# Side-chain swaps in a minibinder for an anti-anti-sigma factor

The starting design is a 72-residue minibinder that lays its first two helices against a mostly helical face of an anti-anti-sigma factor from Thiothrix eikelboomii.

Target sequence: MSITENSIRISRQADHTVITLQGVLDQELSSNLVPLVSKVAPPIIFDLRQVSYVTAAGSRVILGYYQSFGVKPILRYANQNIIELLDLTGTLNYVSLAEDEPITTAN

Starting binder: SRWVFYVGNALDILEVDLESDDEGIRPQGLGNLPVLERYMEERGITEPEVIRQFEEFRRRHAPKLARLEALI

Here is the predicted structure of the unmutated complex.
């Protein structure tokens, strides 16, 4: 039994989908995430509020979404360490940060 | 040290990029390595173990890095 629980929740809205992640976006969580997001049309939001850090596997699932759909996934509530990691590795070039590009759901 | 963990994770990302089948992604692994090294130096993060991580990474991937530099 794991003491720390990773989880994936999907919330489909009228004009976008929110993928809420919890725990560590590591190889294990990523292997579960890939088949789920491969079927989710853009726009997609990855909510990282409850994610403590991201490994190489996790960052590459996010990049892979852009590669597959040609639309930047949106990251929401990523902590500063995650943002810095993605920036220093060039990964931010393939995502949009919600605080820089807020989601407009009016109307 | 937390920086050893942090740098290890970042280098793993660059390694995935260097080994990618995507020709657009592979050069990013090369280009972002000095960015990461400079960032650590500018923050004063010069622990011997961190420096060794960068040296080992460059040694381990020297042929690939040299090949990619020749293409640029």
């Amino acid at each position: 039994m794991s003491i720390t629980e990773n989880s994936i929740r999907i919330s489909r809205q009228a004009d976008h989908t929110v993928i809420t992640l919890q725990g560590v976006l590591d190889q294990e969580l990523s292997s579960n995430l890939v088949p789920l997001v491969s079927k989710v049309a853009p726009p997609i939001i990855f909510d990282l509020r409850q994610v403590s850090y991201v490994t190489a596997a996790g960052s590459r699932v996010i990049l892979g979404y852009y590669q597959s759909f040609g639309v930047k996934p949106i990251l929401r509530y990523a902590n500063q360490n995650i943002i810095e990691l993605l920036d220093l590795t060039g990964t931010l070039n393939y995502v949009s940060l919600a605080e820089d590009e807020p989601i407009t759901t009016a109307n | 040290s937390r920086w050893v963990f942090y740098v290890g994770n970042a280098l793993d990302i660059l390694e995935v990029d260097l080994e990618s089948d995507d020709e657009g992604i592979r050069p990013q692994g090369l280009g972002n390595l000095p960015v990461l090294e400079r960032y650590m130096e500018e923050r004063g993060i010069t622990e011997p173990e961190v420096i060794r991580q960068f040296e080992e990474f460059r040694r381990r991937h020297a042929p690939k890095l040299a090949r990619l530099e020749a293409l640029i």

Binder helix 1 sets Y6, I13 and L14 against a patch formed by target A56, L85, L88 and T89, while helix 2 runs from target Y94 to E84. All structures here are computer models, and the effects on binding are predicted from them, not measured. Each step makes a swap in the parent sequence, the best design so far.

## Step 1: Q28R

Binder Q28, in helix 2, rests against target Y94 and hydrogen-bonds to it. Does Q28R improve or worsen binding?

Prediction: It worsens binding. Arginine stays against Y94 but bonds instead to the backbone of target T89 and G90, and binder Y6 loses touch with target L88. The new bonds apparently do not repay these losses.

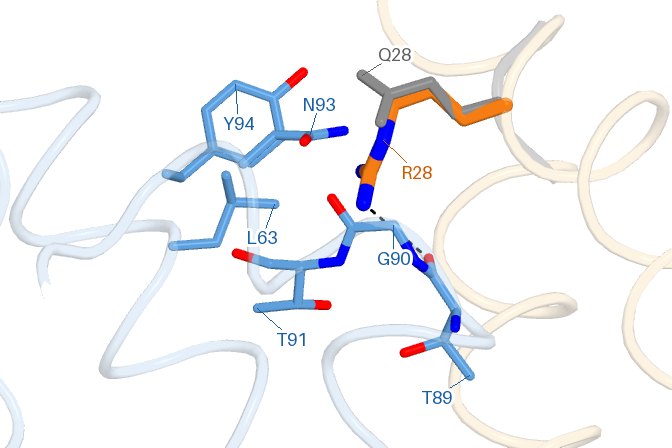
Q28R, with the old side chain gray, the new one orange, and target residues including T89, G90 and Y94 blue. Dashes in these pictures mark polar contacts in a single prediction; the text follows the consensus of the predictions, so the two can differ.

## Step 2: F54Y

Binder F54, in helix 3, has no lasting contact with the target. Does F54Y weaken or strengthen the binder's grip?

Prediction: It weakens the grip greatly, and the binder can no longer be placed reliably. Interface contacts do not explain this; the added hydroxyl may disturb the binder's own fold.

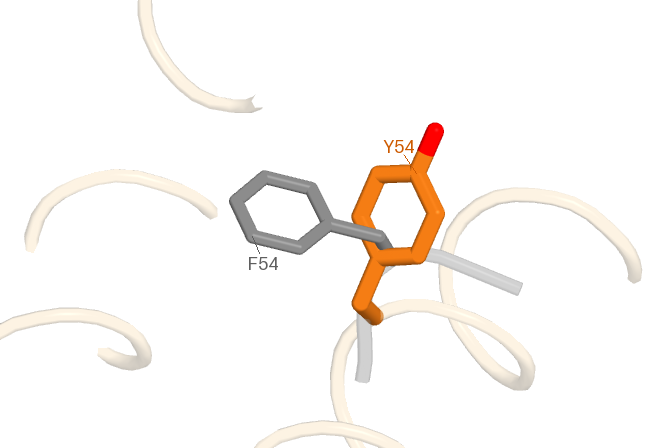
F54Y, with no target residue near enough to draw.

## Step 3: Y6H

Binder Y6, in helix 1, lies against target L85 and L88 and hydrogen-bonds to the L85 backbone. Is binding diminished in the Y6H variant?

Prediction: Yes, it is diminished. Histidine touches target N81 instead, and binder L36 loses target L88. A smaller, more polar ring probably covers the leucines less well.

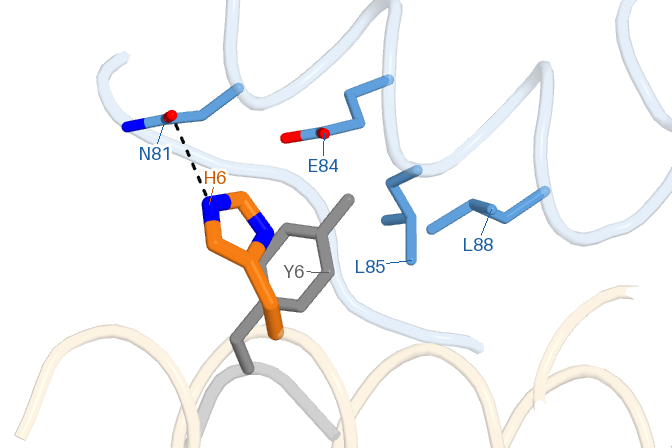
Y6H beside target N81, E84, L85 and L88.

## Step 4: I13T

Binder I13, in helix 1, nestles among target A56, L85 and T89. Suppose I13T were present: would the binder be poorer?

Prediction: Yes, far poorer, with no dependable binding position. Threonine likely puts a hydroxyl where the target favors nonpolar bulk.

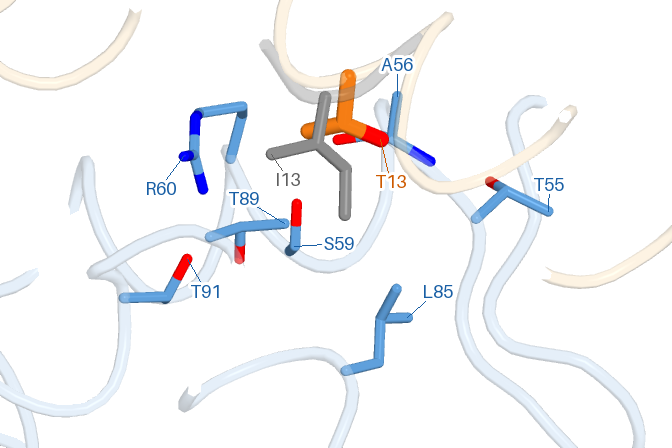
I13T laid onto the parent's pose, near target A56, L85 and T89.

## Step 5: L33F

Binder L33, in helix 2, makes no consistent target contact. Does the L33F variant outperform the parent sequence?

Prediction: Yes, it does, and L33F is carried forward. Phenylalanine makes no consistent contact either, but binder N32 now touches target L88 and moves its hydrogen bond from the backbone of T89 to that of L88. Binder Y6 loses its bond to target L85. The benefit may be indirect, through a shift in how the binder's helices sit.

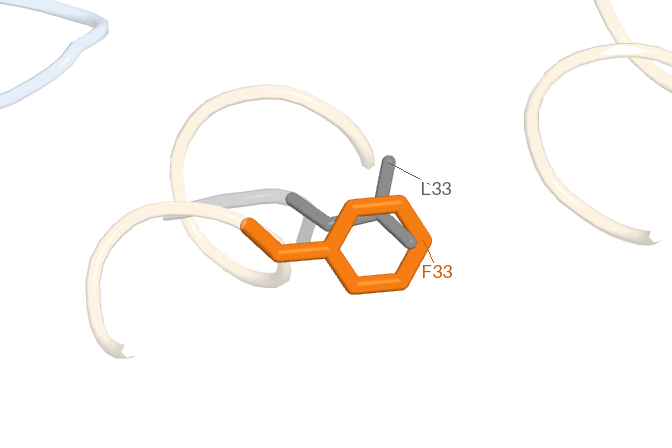
L33F, with no target residue within drawing range.

## Step 6: Y6L

In the new parent sequence, binder Y6 still leans on target L85 and L88. Does Y6L improve or worsen binding to the target?

Prediction: It worsens binding greatly. Leucine touches both leucines and target E84, and some contacts appear elsewhere, but binder N9 and N32 lose their bonds to the backbone of target V54 and L88. Hydrophobicity alone seems unable to replace tyrosine's broad ring.

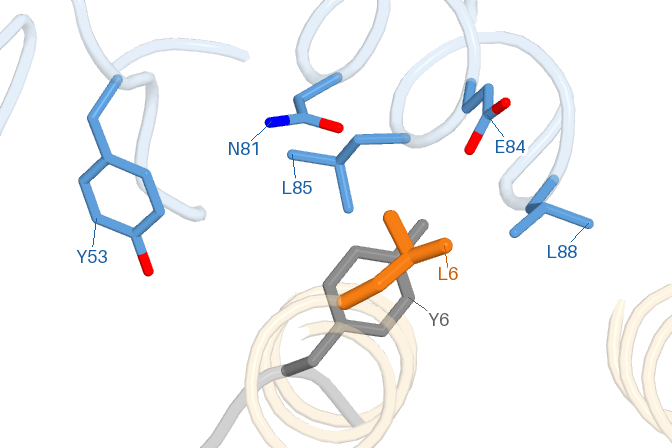
Y6L beside target E84, L85 and L88.

## Step 7: D12E

Binder D12, in helix 1, only grazes target A56. Is the grip stronger or weaker with D12E?

Prediction: Far weaker. Glutamate keeps the charge and makes fuller contact with A56, so the contacts offer no clear explanation. Its extra length may bring a carboxylate too close to a nonpolar surface.

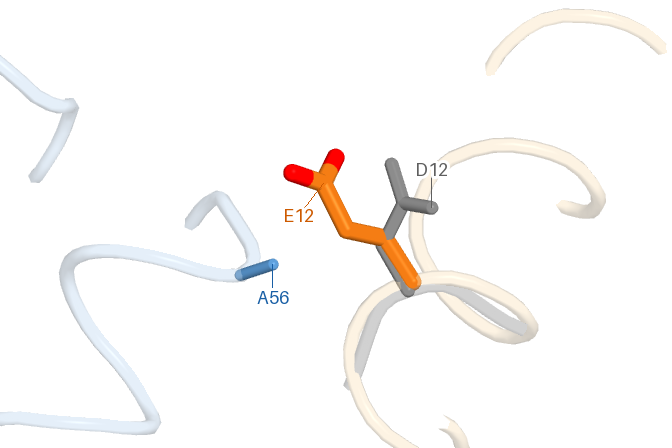
D12E beside target A56.

## Step 8: Y6I

Binder Y6 covers target L85 and L88. Does Y6I diminish binding?

Prediction: Yes, severely, and the binder's placement becomes uncertain. Like leucine, isoleucine is nonpolar but probably has the wrong shape to stand in for a flat ring.

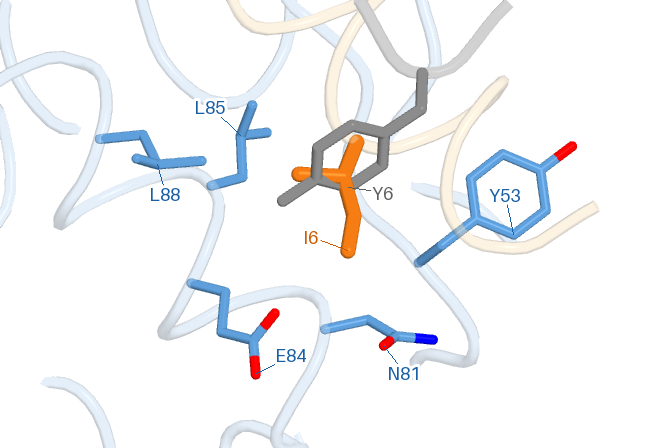
Y6I with target Y53, L85 and L88.

## Step 9: Y6E

Suppose Y6E replaced the binder tyrosine lying against target L85 and L88. Would binding suffer?

Prediction: Yes, greatly. No trustworthy bound arrangement emerges. A negative charge is likely unwelcome beside these leucines and the target's acidic E84.

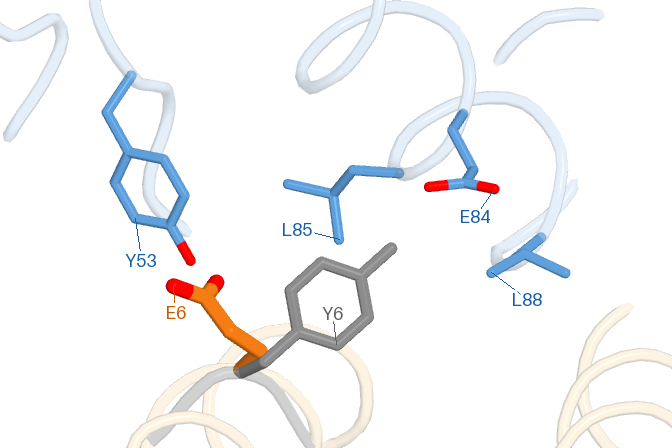
Y6E overlaid on the parent's pose, near target E84, L85 and L88.

## Step 10: L14M

Binder L14, in helix 1, touches target T89. Does the L14M variant bind better than the parent sequence?

Prediction: No, it falls far short, and its docking is unresolved. Methionine is also nonpolar, which suggests that leucine's branched shape matters, either at the interface or within the binder.

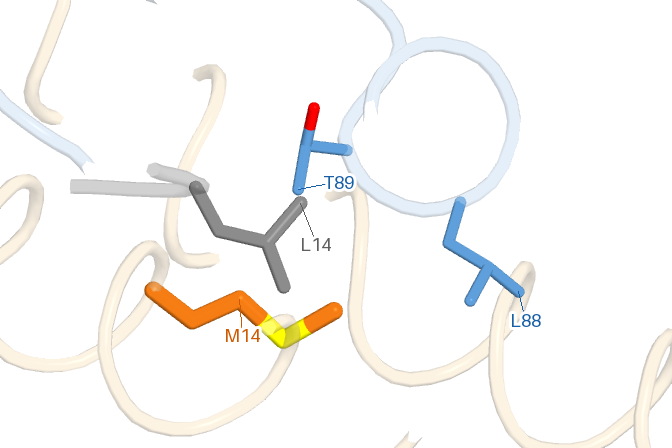
L14M beside target L88 and T89.

## Step 11: V16G

Binder V16, in helix 1, contacts target A56, R60 and L63. Does V16G help or harm binding?

Prediction: Neither; it looks about neutral, and the parent sequence keeps valine. Glycine just brushes R60, but binder G24 and Q28 gain hydrogen bonds to target Y94 and the T89 backbone, respectively, and binder I25 meets target L63. These gains may offset the loss.

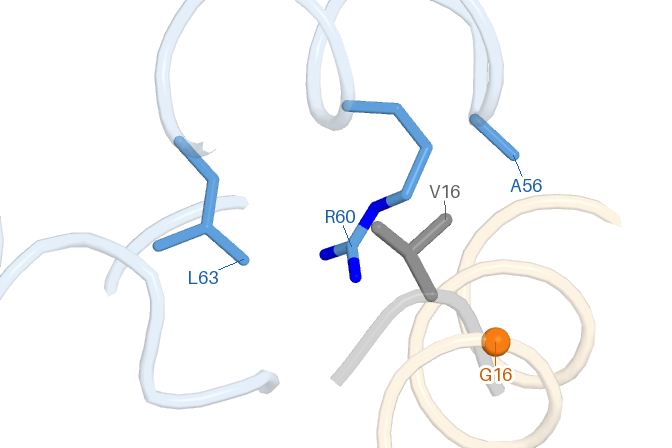
V16G with target A56, R60 and L63.

## Step 12: N32S

Binder N32, in helix 2, bonds to the backbone of target L88 and lies along L88, T89 and G90. Does N32S loosen or tighten the grip?

Prediction: It loosens the grip sharply, leaving no well-defined complex. Serine is probably too short to reach the same backbone.

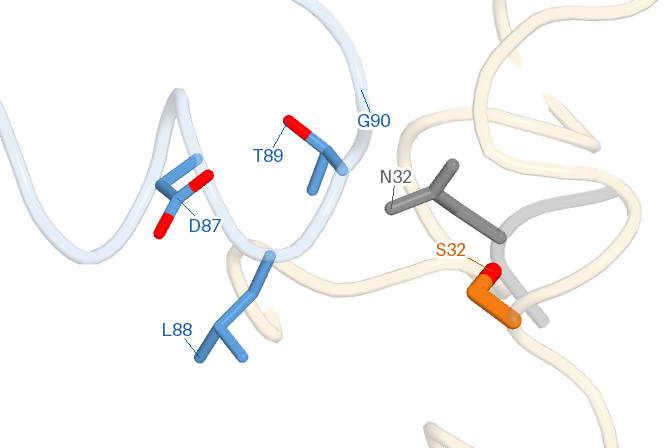
N32S laid onto the parent's pose, beside target D87, L88, T89 and G90.

## Step 13: G29S

Binder G29, in helix 2, has only a glancing contact with target T89. Is binding reduced in the G29S variant?

Prediction: Yes, it is reduced. Serine holds no lasting contact, and binder L36 loses target L88, although binder D17 now touches and bonds to target Y94. Even a small side chain here may nudge the helices out of place.

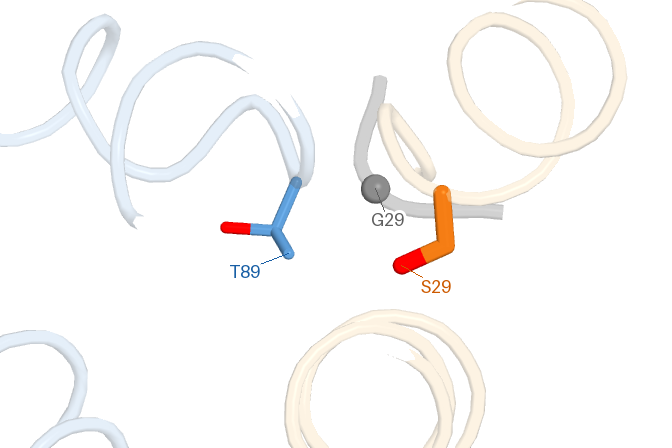
G29S beside target T89.

## Step 14: I13M

Binder I13 now sits among target T55, A56, S59, L85 and T89. If I13M were present, would the binder be poorer?

Prediction: No, it would be better, and I13M joins L33F in the parent sequence. Methionine touches the same residues. Its longer, flexible chain plausibly fills the site more snugly, consistent with the setback for small, polar threonine.

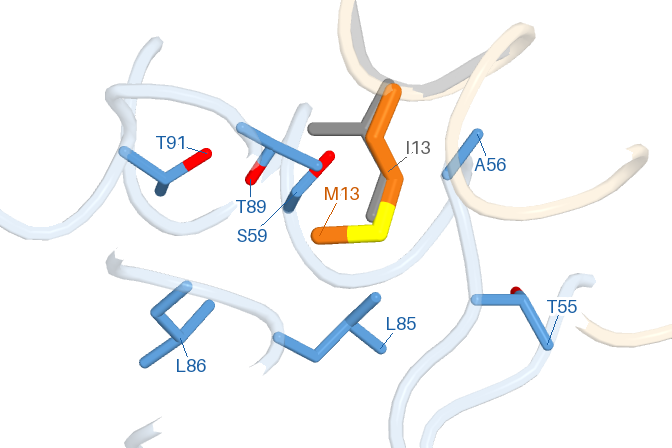
I13M among target T55, A56, S59, L85 and T89.

## Step 15: A10T

Binder A10, in helix 1, lightly brushes target L85 and T89. Can A10T outperform the parent sequence?

Prediction: No, it underperforms badly, with no reliable fit to the target. There may be too little room for a branched, polar side chain.

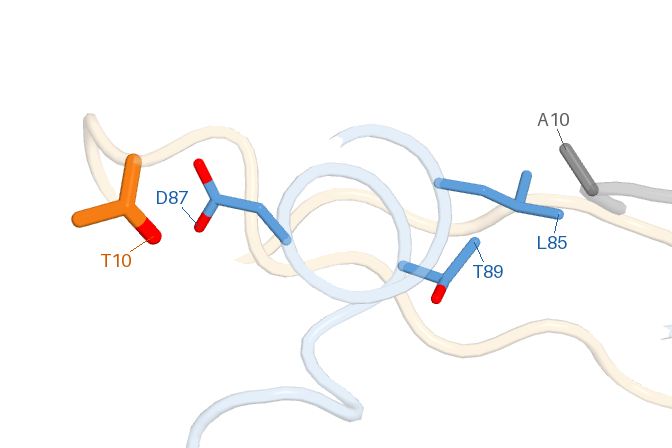
A10T overlaid on the parent's pose, near target L85, D87 and T89.

## Step 16: Y39H

Binder Y39, in helix 2, rests on target E84 and L88 and hydrogen-bonds to E84. Is binding improved or worsened by Y39H?

Prediction: It is greatly worsened, and the binding mode becomes unclear. Histidine likely lacks the reach to bond to E84 while covering L88.

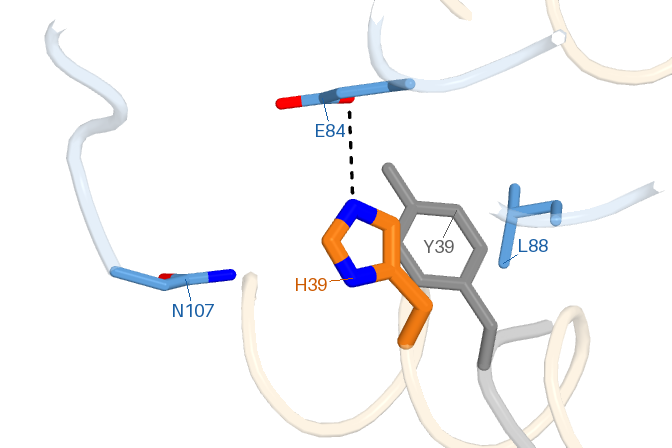
Y39H with target E84, L88 and N107.

## Step 17: L14R

Binder L14 lies against target T89. Does L14R strengthen or weaken the binder's hold?

Prediction: It weakens the hold greatly, and no credible placement is found. Burying a charge may be costly, though the methionine result suggests that losing leucine's shape is harmful in itself.

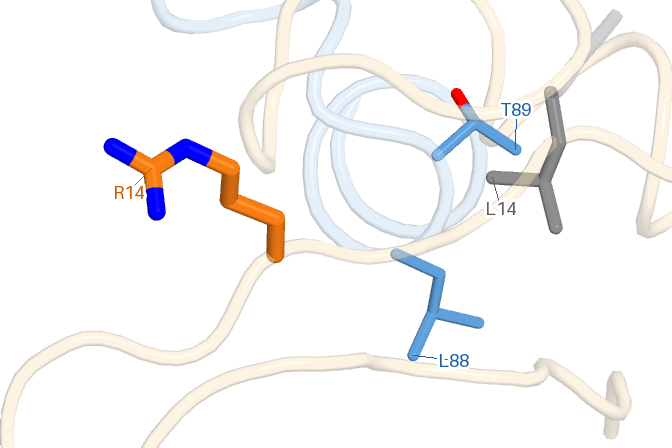
L14R laid onto the parent's pose, beside target L88 and T89.

## Step 18: D17M

Binder D17, in helix 1, forms a salt bridge with target R60 in the starting design but has no stable partner on the target in the parent sequence. Is binding diminished by D17M?

Prediction: No, it is greatly enhanced, and the swap is kept. Methionine settles against target G90 and Y94, the backbone of binder G24 bonds to Y94, and binder I25 meets target Q67. Trading an unpaired charge for a nonpolar chain probably extends the buried surface.

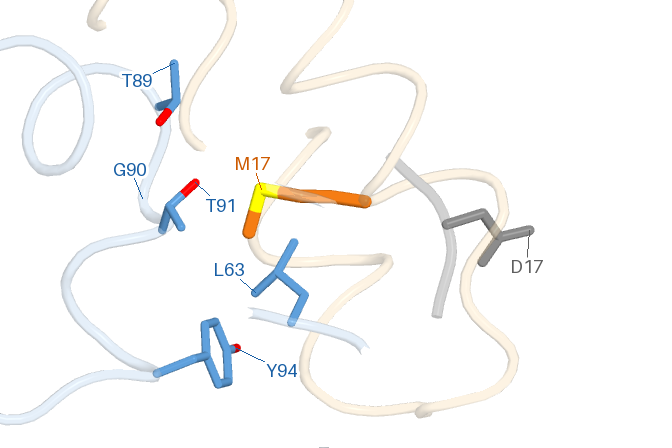
D17M with target L63, G90 and Y94.

## The resulting design

The best design is I13M+D17M+L33F, which is predicted to bind far better than the start and has a confidently modelled interface.

Final binder: SRWVFYVGNALDMLEVMLESDDEGIRPQGLGNFPVLERYMEERGITEPEVIRQFEEFRRRHAPKLARLEALI

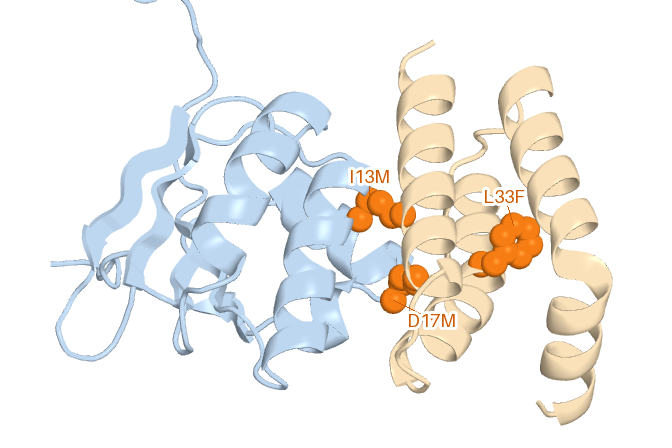
The whole final complex, with the target pale blue, the binder pale orange and the side chains of I13M+D17M+L33F as orange spheres.

## What does this target want from a binder?

The predictions favor well-fitted, largely nonpolar side chains on binder helix 1: tyrosine at 6 over target L85 and L88, methionine at 13 among target A56, S59, L85 and T89, leucine at 14 against target T89, and methionine at 17 against target G90 and Y94. Binder position 16 also touches the target but tolerates glycine.

On helix 2 the predictions favor polar groups of suitable reach. In the final model, binder Q28 bonds to target N93 and lies against Y94, binder N32 bonds to the backbone of target D87 and L88, and binder Y39 bonds to target E84. Away from the interface, phenylalanine is preferred at binder positions 33 and 54.

The predictions argue against replacing binder Y6 or L14, putting a small polar residue at 13 or arginine at 28, shortening N32 or Y39, and enlarging A10, D12 or G29. Chemical similarity is no guarantee of a harmless swap, and new contacts do not by themselves mean better predicted binding.